# Reviewing a minibinder against the rRNA maturation RNase YbeY

The starting design was a helical minibinder of 68 residues, set against helices and loops of YbeY from Candidatus Roizmanbacteria. All structures and binding outcomes described here were computed, not measured.

Target sequence: MIIVNSDPRYHITKKKIKLYASSTLLSLGISDNYDVNIIFVGKRKMKTIAYKYKHENFALPVLTFPYVDDKNEQNKLLGEIFICYPQALLLAAEKEKKVYDMIEQLIEHGIKNLVNET

Starting design: NLSEEEKAEDPRRDMGEMMRAFTRRFRETRAEGGDLDRLYGAHLEAVEAYAPQYAPDLKALFEALKAQ

Modelled complex:
Amino acid sequence: MIIVNSDPRYHITKKKIKLYASSTLLSLGISDNYDVNIIFVGKRKMKTIAYKYKHENFALPVLTFPYVDDKNEQNKLLGEIFICYPQALLLAAEKEKKVYDMIEQLIEHGIKNLVNET
Amino acid sequence: NLSEEEKAEDPRRDMGEMMRAFTRRFRETRAEGGDLDRLYGAHLEAVEAYAPQYAPDLKALFEALKAQ
Repeated sequence: MIIVNSDPRYHITKKKIKLYASSTLLSLGISDNYDVNIIFVGKRKMKTIAYKYKHENFALPVLTFPYVDDKNEQNKLLGEIFICYPQALLLAAEKEKKVYDMIEQLIEHGIKNLVNET
Repeated sequence: NLSEEEKAEDPRRDMGEMMRAFTRRFRETRAEGGDLDRLYGAHLEAVEAYAPQYAPDLKALFEALKAQ
């Protein structure tokens, strides 16, 4: 199951994000009994997360954290994908892409990282 | 009172960064003979998605840069 969390100030179409992420997982052969958390954050929170867990001193557009619980029975958390919403928008503008298309590319990148890290 | 994270999420700061990035990209794109209207449209889409109250500021910036 895809769980999407966001700062309420961000204009995010969660239903479209869930559908895209689910489709991407299925295309990679990942069972629908795995969970993925997708979290939209701002630059300050992303910089804190990047520093604490990846030792990076800047807000990256996307970060992924694989998670596998050895005792999972029915549903397993594959991992978490953090997307920095302001950085995603800046990147979309710089690459002259639609905002939604850029967010989808970041989600796909994050899912592939989770799959490859497990 | 707002949390430190909520204070850091002020769209004014993010829009300032967007305007500086647009100015840099405008100058590069003009020097390369690129499409300035397409560049403006892409940045306008991002501004409208995040903080639409700043769309007039982006338009004013675009017009000022074209006049230079």

The binder's first helix lay beside target Arg44, and Glu9, in the following loop, met target Arg9, Tyr10 and Gly42. From the second helix, Asp14 and Glu17 formed salt bridges with target Lys43, Met18 touched target Leu90, and Arg25 paired with target Glu96. The third helix ran from Arg38, also paired with Glu96, past target Ala93 and Leu89 to Tyr50, which rested against target Tyr10, Tyr85, Pro86 and Leu89.

## 1. D14N

Binding was evaluated for D14N, which was predicted to hurt it badly. Binder Asp14 had formed a salt bridge with target Lys43 and touched Pro86. Asparagine is similar in size but neutral, so the lost charge was a likely cause, though the variant could not be placed reliably on the target.

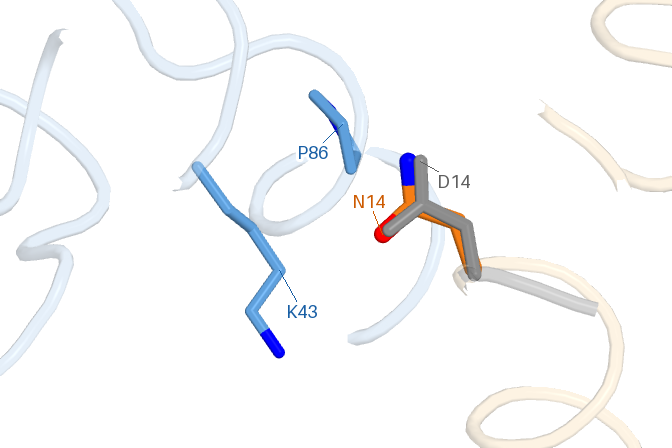
D14N beside target Lys43 and Pro86, with the old side chain in gray, the new one in orange and target residues in blue. In every panel, a dashed line is a polar contact in that particular model; only those that persist from model to model count as bonds in the text.

## 2. A42F

In predicted binding, the A42F variant was essentially unchanged. Binder Ala42 had touched target Glu96, and the phenylalanine ring extended to Lys97 as well. Binder Glu9 also gained hydrogen bonds to the backbone of target Lys43 and Arg44 and escaped the like charge of Asp7. These contacts did not explain the flat result, and the change was not kept.

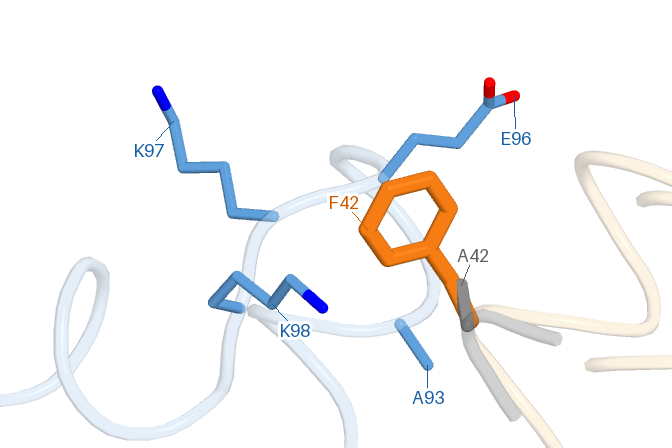
A42F with target Ala93, Glu96, Lys97 and Lys98.

## 3. K7F

The modeling suggested that K7F loosened binding relative to the running best. Lys7, in the binder's first helix, had made no lasting contact with the target, and the variant had no dependable docked position. The contacts left this loss unexplained.

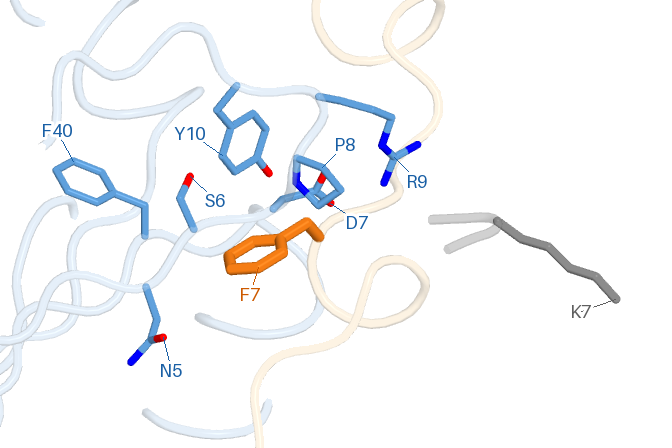
K7F, overlaid on the earlier design's pose, near target Asp7, Pro8, Arg9 and Tyr10.

## 4. A42N

After A42N, the binder was predicted to hold the target far more loosely than the running best did. Binder Ala42 had sat against target Glu96, but where the asparagine would lie remained uncertain. A short polar amide may have been poorly suited to a spot that had accepted both a methyl group and a phenyl ring.

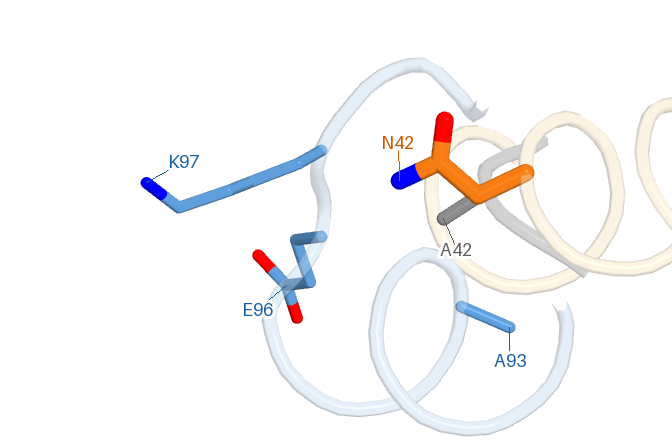
A42N with target Ala93, Glu96 and Lys97.

## 5. D14E

Following D14E, predicted binding was reduced, and no convincing complex emerged. Glutamate kept the charge that binder Asp14 had offered target Lys43, but on a longer arm. Together with the larger loss from asparagine, this suggested that both charge and short reach mattered beside target Lys43 and Pro86.

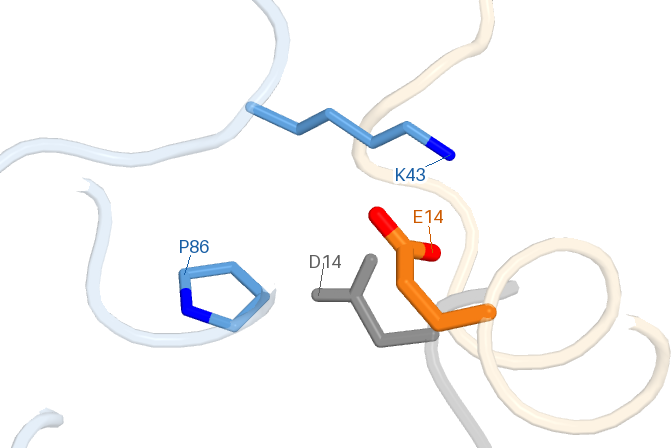
D14E with target Lys43 and Pro86.

## 6. E17A

When E17A was evaluated, it hurt predicted binding severely. Binder Glu17 had paired with target Lys43 while leaning on Leu90. Alanine has neither the charge for the first role nor the length for the second, which probably explained why the variant found no well-defined position.

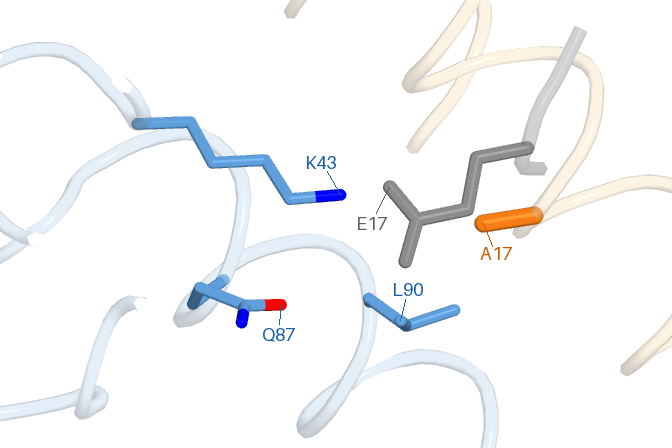
E17A with target Lys43, Gln87 and Leu90.

## 7. Y50R

The Y50R variant was greatly impaired in computed binding, and its placement was unreliable. Binder Tyr50 had nestled among target Tyr10, Tyr85, Pro86 and Leu89. That largely nonpolar patch presumably suited a flat aromatic ring much better than a flexible, charged arginine.

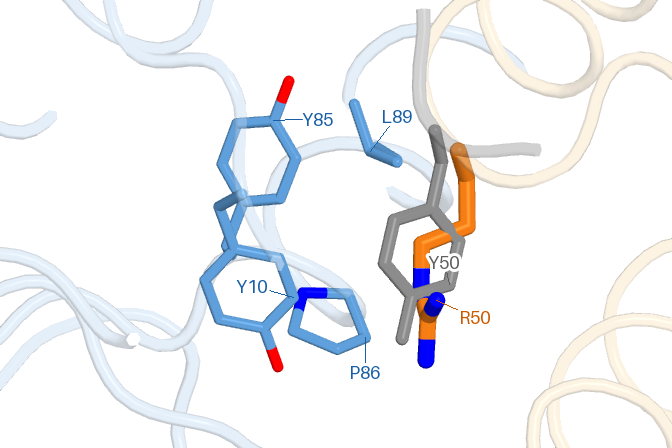
Y50R with target Tyr10, Tyr85, Pro86 and Leu89.

## 8. R38E

The modeling indicated that R38E loosened binding sharply against the running best. Binder Arg38 had lain along target Glu96 and formed a salt bridge with it. No trustworthy arrangement was found for the variant, but reversing the charge would be expected to turn that attraction into repulsion.

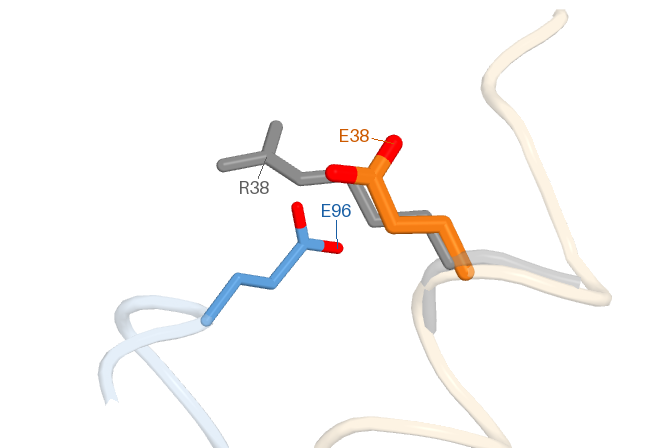
R38E with target Glu96.

## 9. E9Q

With E9Q, the predicted hold on the target was much weaker than that of the running best. Binder Glu9 had hydrogen bonded with target Arg9 and Tyr10 and touched Gly42, while lying near the like charge of Asp7. Glutamine removed that repulsion, yet the variant did not dock convincingly. The carboxylate may have been needed as a hydrogen bond acceptor in these otherwise basic surroundings.

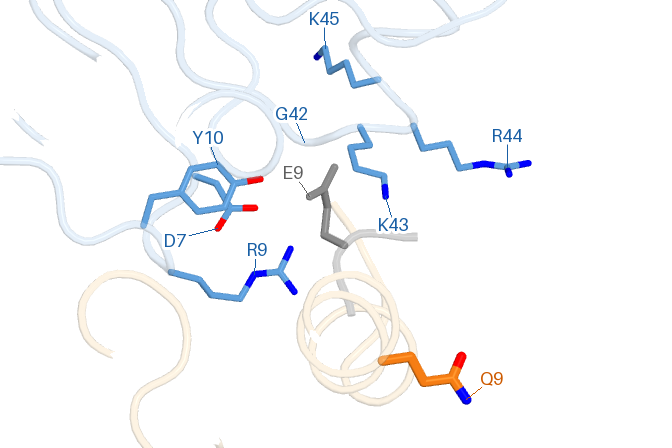
E9Q, overlaid on the earlier design's pose, among target Asp7, Arg9, Tyr10, Gly42, Lys43 and Arg44.

## 10. E45H

Following E45H, computed binding fell. Binder Glu45 had rested against target Lys98 and Val99, whereas the histidine variant could not be positioned with certainty. A flexible acid plausibly suited this lysine-bearing loop better than a mostly neutral ring.

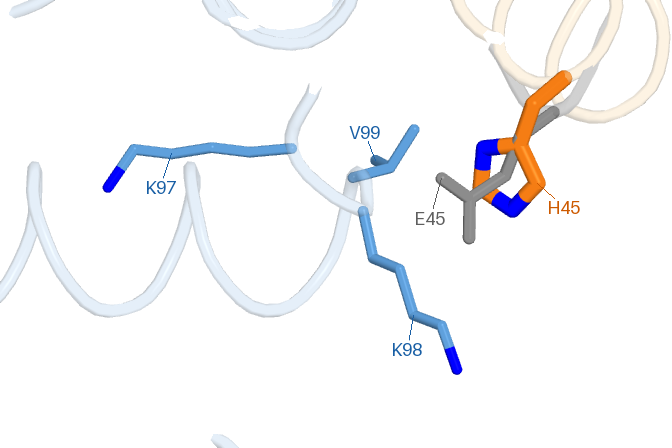
E45H with target Lys97, Lys98 and Val99.

## 11. D10Q

Evaluation of D10Q showed a large loss of predicted binding, with no settled complex. Binder Asp10 had no persistent target contact, so the contacts offered no explanation. It may have shaped the loop carrying binder Glu9, or added useful negative charge near target Arg9 and Lys43.

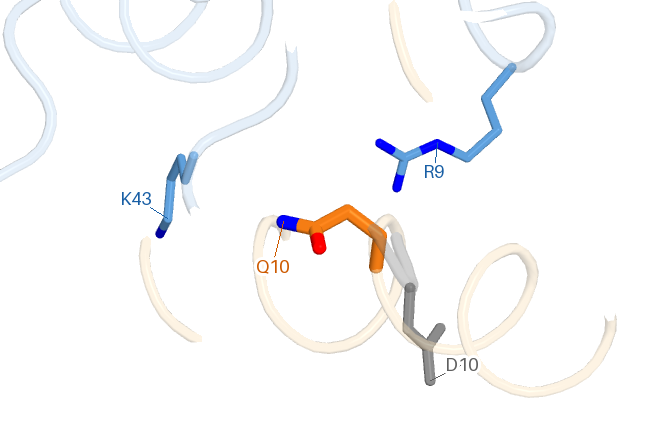
D10Q with target Arg9 and Lys43.

## 12. H43F

In predicted binding, the H43F variant was greatly improved. Binder His43 had touched only target Ala93; phenylalanine covered both Ala93 and Glu94, and binder Arg25 gained a hydrogen bond to the Glu94 backbone. The larger, nonpolar ring probably sat more snugly over the small alanine on this target helix. The change was kept, and the variant became the running best.

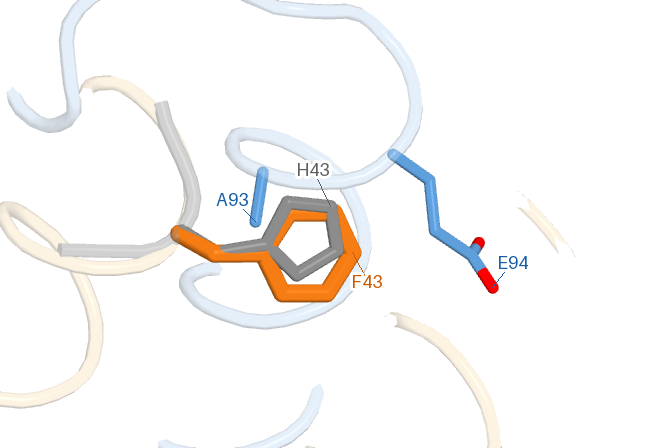
H43F with target Ala93 and Glu94.

## 13. R25K

The modeled complex suggested that R25K made no real difference to binding. Binder Arg25 had bonded to the backbone of target Glu94 and paired with Glu96, while lysine only grazed Glu94. Binder Glu9 also picked up contact with target Arg44. The arginine's bonds therefore seemed dispensable, at least with a positive charge retained, but the running best kept Arg25.

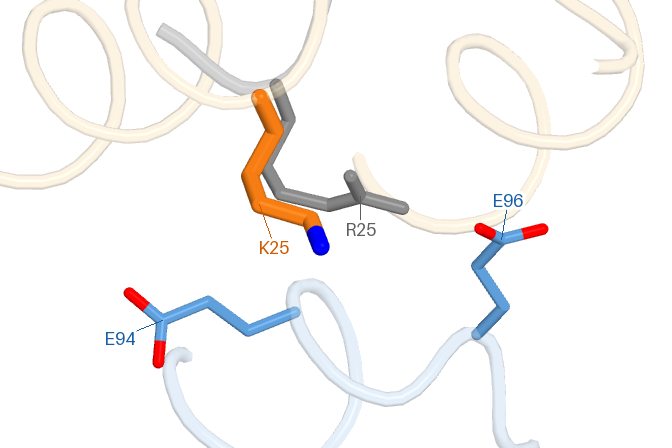
R25K with target Glu94 and Glu96.

## 14. A46V

After A46V, the binder was expected to grip far more loosely than the running best. Binder Ala46 had touched target Leu89, and valine reached Ala93 too. However, binder Glu45 lost its contact and backbone hydrogen bond with target Val99, and binder Ala49 came away from Leu89. The branched side chain apparently wedged open a close fit.

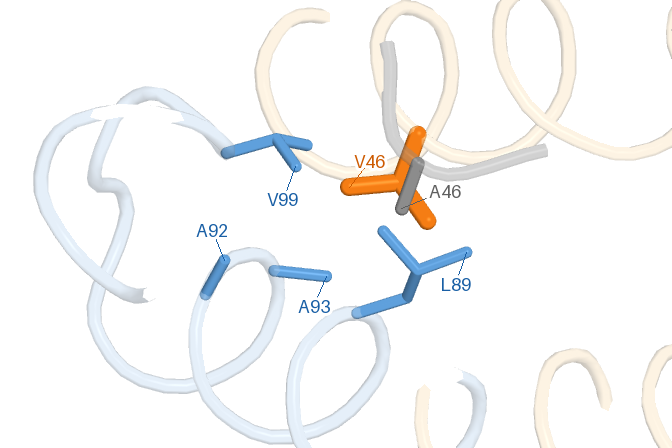
A46V with target Leu89, Ala92, Ala93 and Val99.

## 15. A42F

Following A42F, now made alongside binder Phe43, predicted binding was enhanced. Where alanine had met only target Glu96, the ring lay against Glu96, Lys97 and Lys98, and binder Glu9 gained contact with target Arg44. The same change had been neutral beside His43, so Phe43 may have seated the helix where the ring could use the aliphatic stems of these charged residues. This variant became the running best, carrying both phenylalanines.

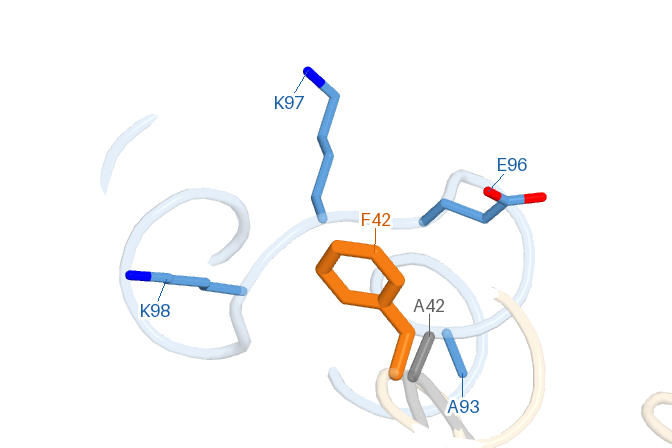
A42F with target Ala93, Glu96, Lys97 and Lys98.

## 16. E17F

Binding was evaluated for E17F, which was predicted to hurt it. Binder Glu17's salt bridge with target Lys43 and its contact with Leu90 gave way to a glancing touch on Lys43. Since alanine had also fared poorly here, the position seemed to call for an acid, with bulk no substitute.

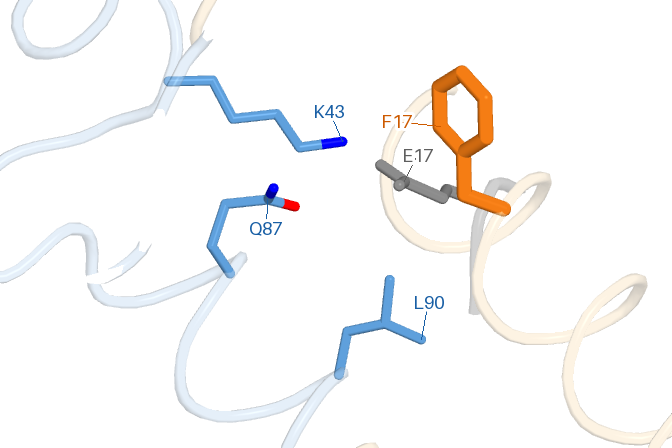
E17F with target Lys43, Gln87 and Leu90.

## 17. F42W

The F42W variant was strongly impaired in modeled binding. Tryptophan met target Glu96, Lys97 and Lys98 just as binder Phe42 had. Elsewhere, binder Arg38 lost its salt bridge with Glu96, and binder Glu9 lost contact with target Arg44 and a hydrogen bond to the Lys43 backbone. The larger ring may have nudged the whole binder out of place.

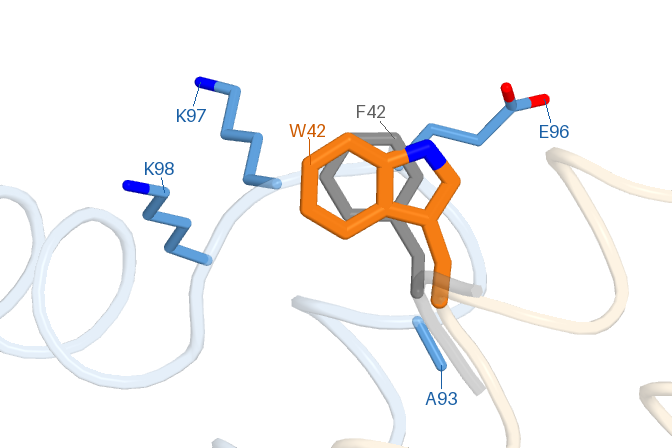
F42W with target Ala93, Glu96, Lys97 and Lys98.

## 18. F42L

The modeled complex suggested that F42L left binding much looser than in the running best. Leucine kept binder Phe42's contacts with target Glu96 and Lys98 but missed Lys97. Binder Glu9 and Arg25 lost hydrogen bonds to target Arg9 and Glu94, respectively, and binder Met18 left target Leu89. Nonpolar character alone seemed insufficient without the phenyl ring's shape.

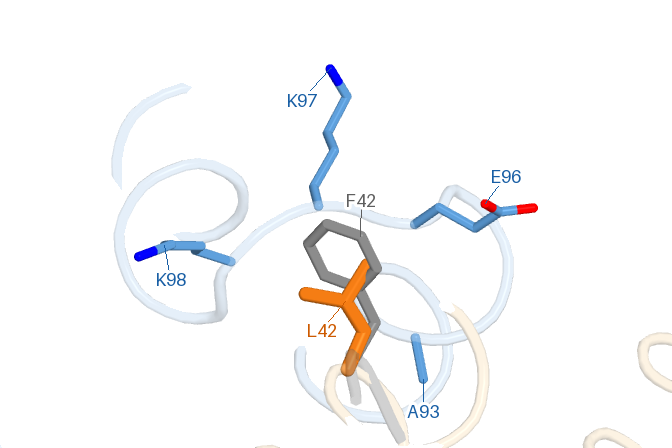
F42L with target Ala93, Glu96, Lys97 and Lys98.

## 19. F43M

After F43M, the predicted hold was far weaker than that of the running best. Binder Phe43 had spanned target Ala93 and Glu94, but methionine, like the original histidine, reached only Ala93. Binder Glu45 also lost its hydrogen bond to the target Val99 backbone. A broad, rigid, nonpolar face was probably what this site rewarded.

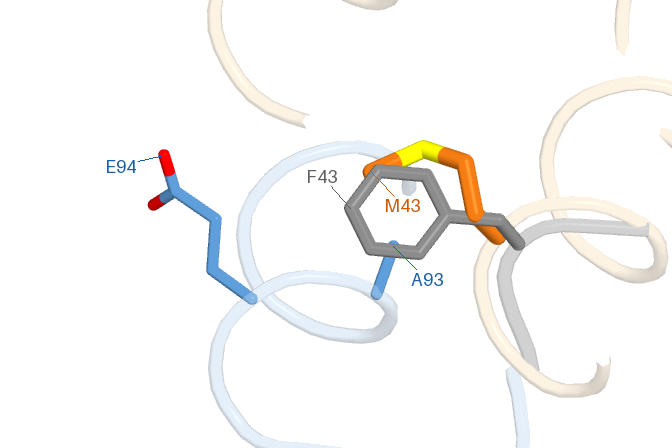
F43M with target Ala93 and Glu94.

## The final design and what the target wants

The best design overall came from variant 15 and differed from the start by H43F and A42F. Its predicted binding was far better, and its interface was modeled with confidence.

Final design: NLSEEEKAEDPRRDMGEMMRAFTRRFRETRAEGGDLDRLYGFFLEAVEAYAPQYAPDLKALFEALKAQ

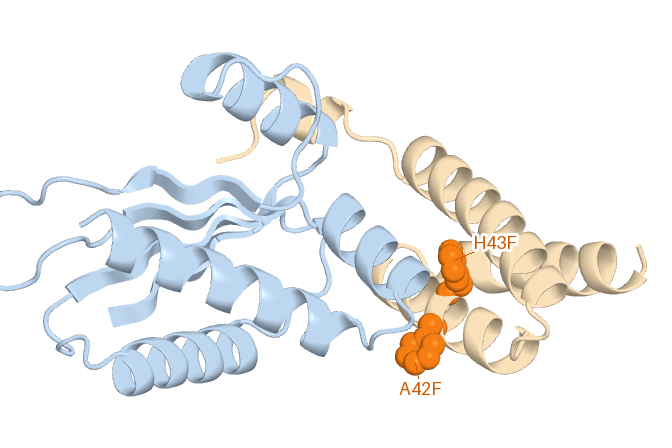
The final complex, with the target in pale blue, the binder in pale orange and the changed side chains as orange spheres.

The predictions favored aromatic side chains of a particular size along the binder's third helix. Phe43 over target Ala93 and Glu94 gave the largest gain, and Phe42 against target Glu96 to Lys98 helped once Phe43 was present. Tyr50 suited the patch around target Tyr85 and Leu89, while binder position 46 did better as alanine than as valine.

Around that core, the predictions favored complementary charges: binder Glu17 and the short Asp14 near target Lys43, although only Glu17 retained its salt bridge in the final model, and binder Arg38 opposite target Glu96. Binder Glu9 suited the loops around target Arg9 and Gly42, and binder Glu45 suited target Lys98 and Val99. Binder position 25 accepted arginine or lysine.

The changes to avoid, on these predictions, were neutralizing those acids, reversing the charge of Arg38, putting arginine in place of Tyr50, and using asparagine, leucine or tryptophan at binder position 42 or methionine at 43. Binder Lys7 and Asp10 were also best left alone, since replacing either was costly despite their lack of lasting target contacts.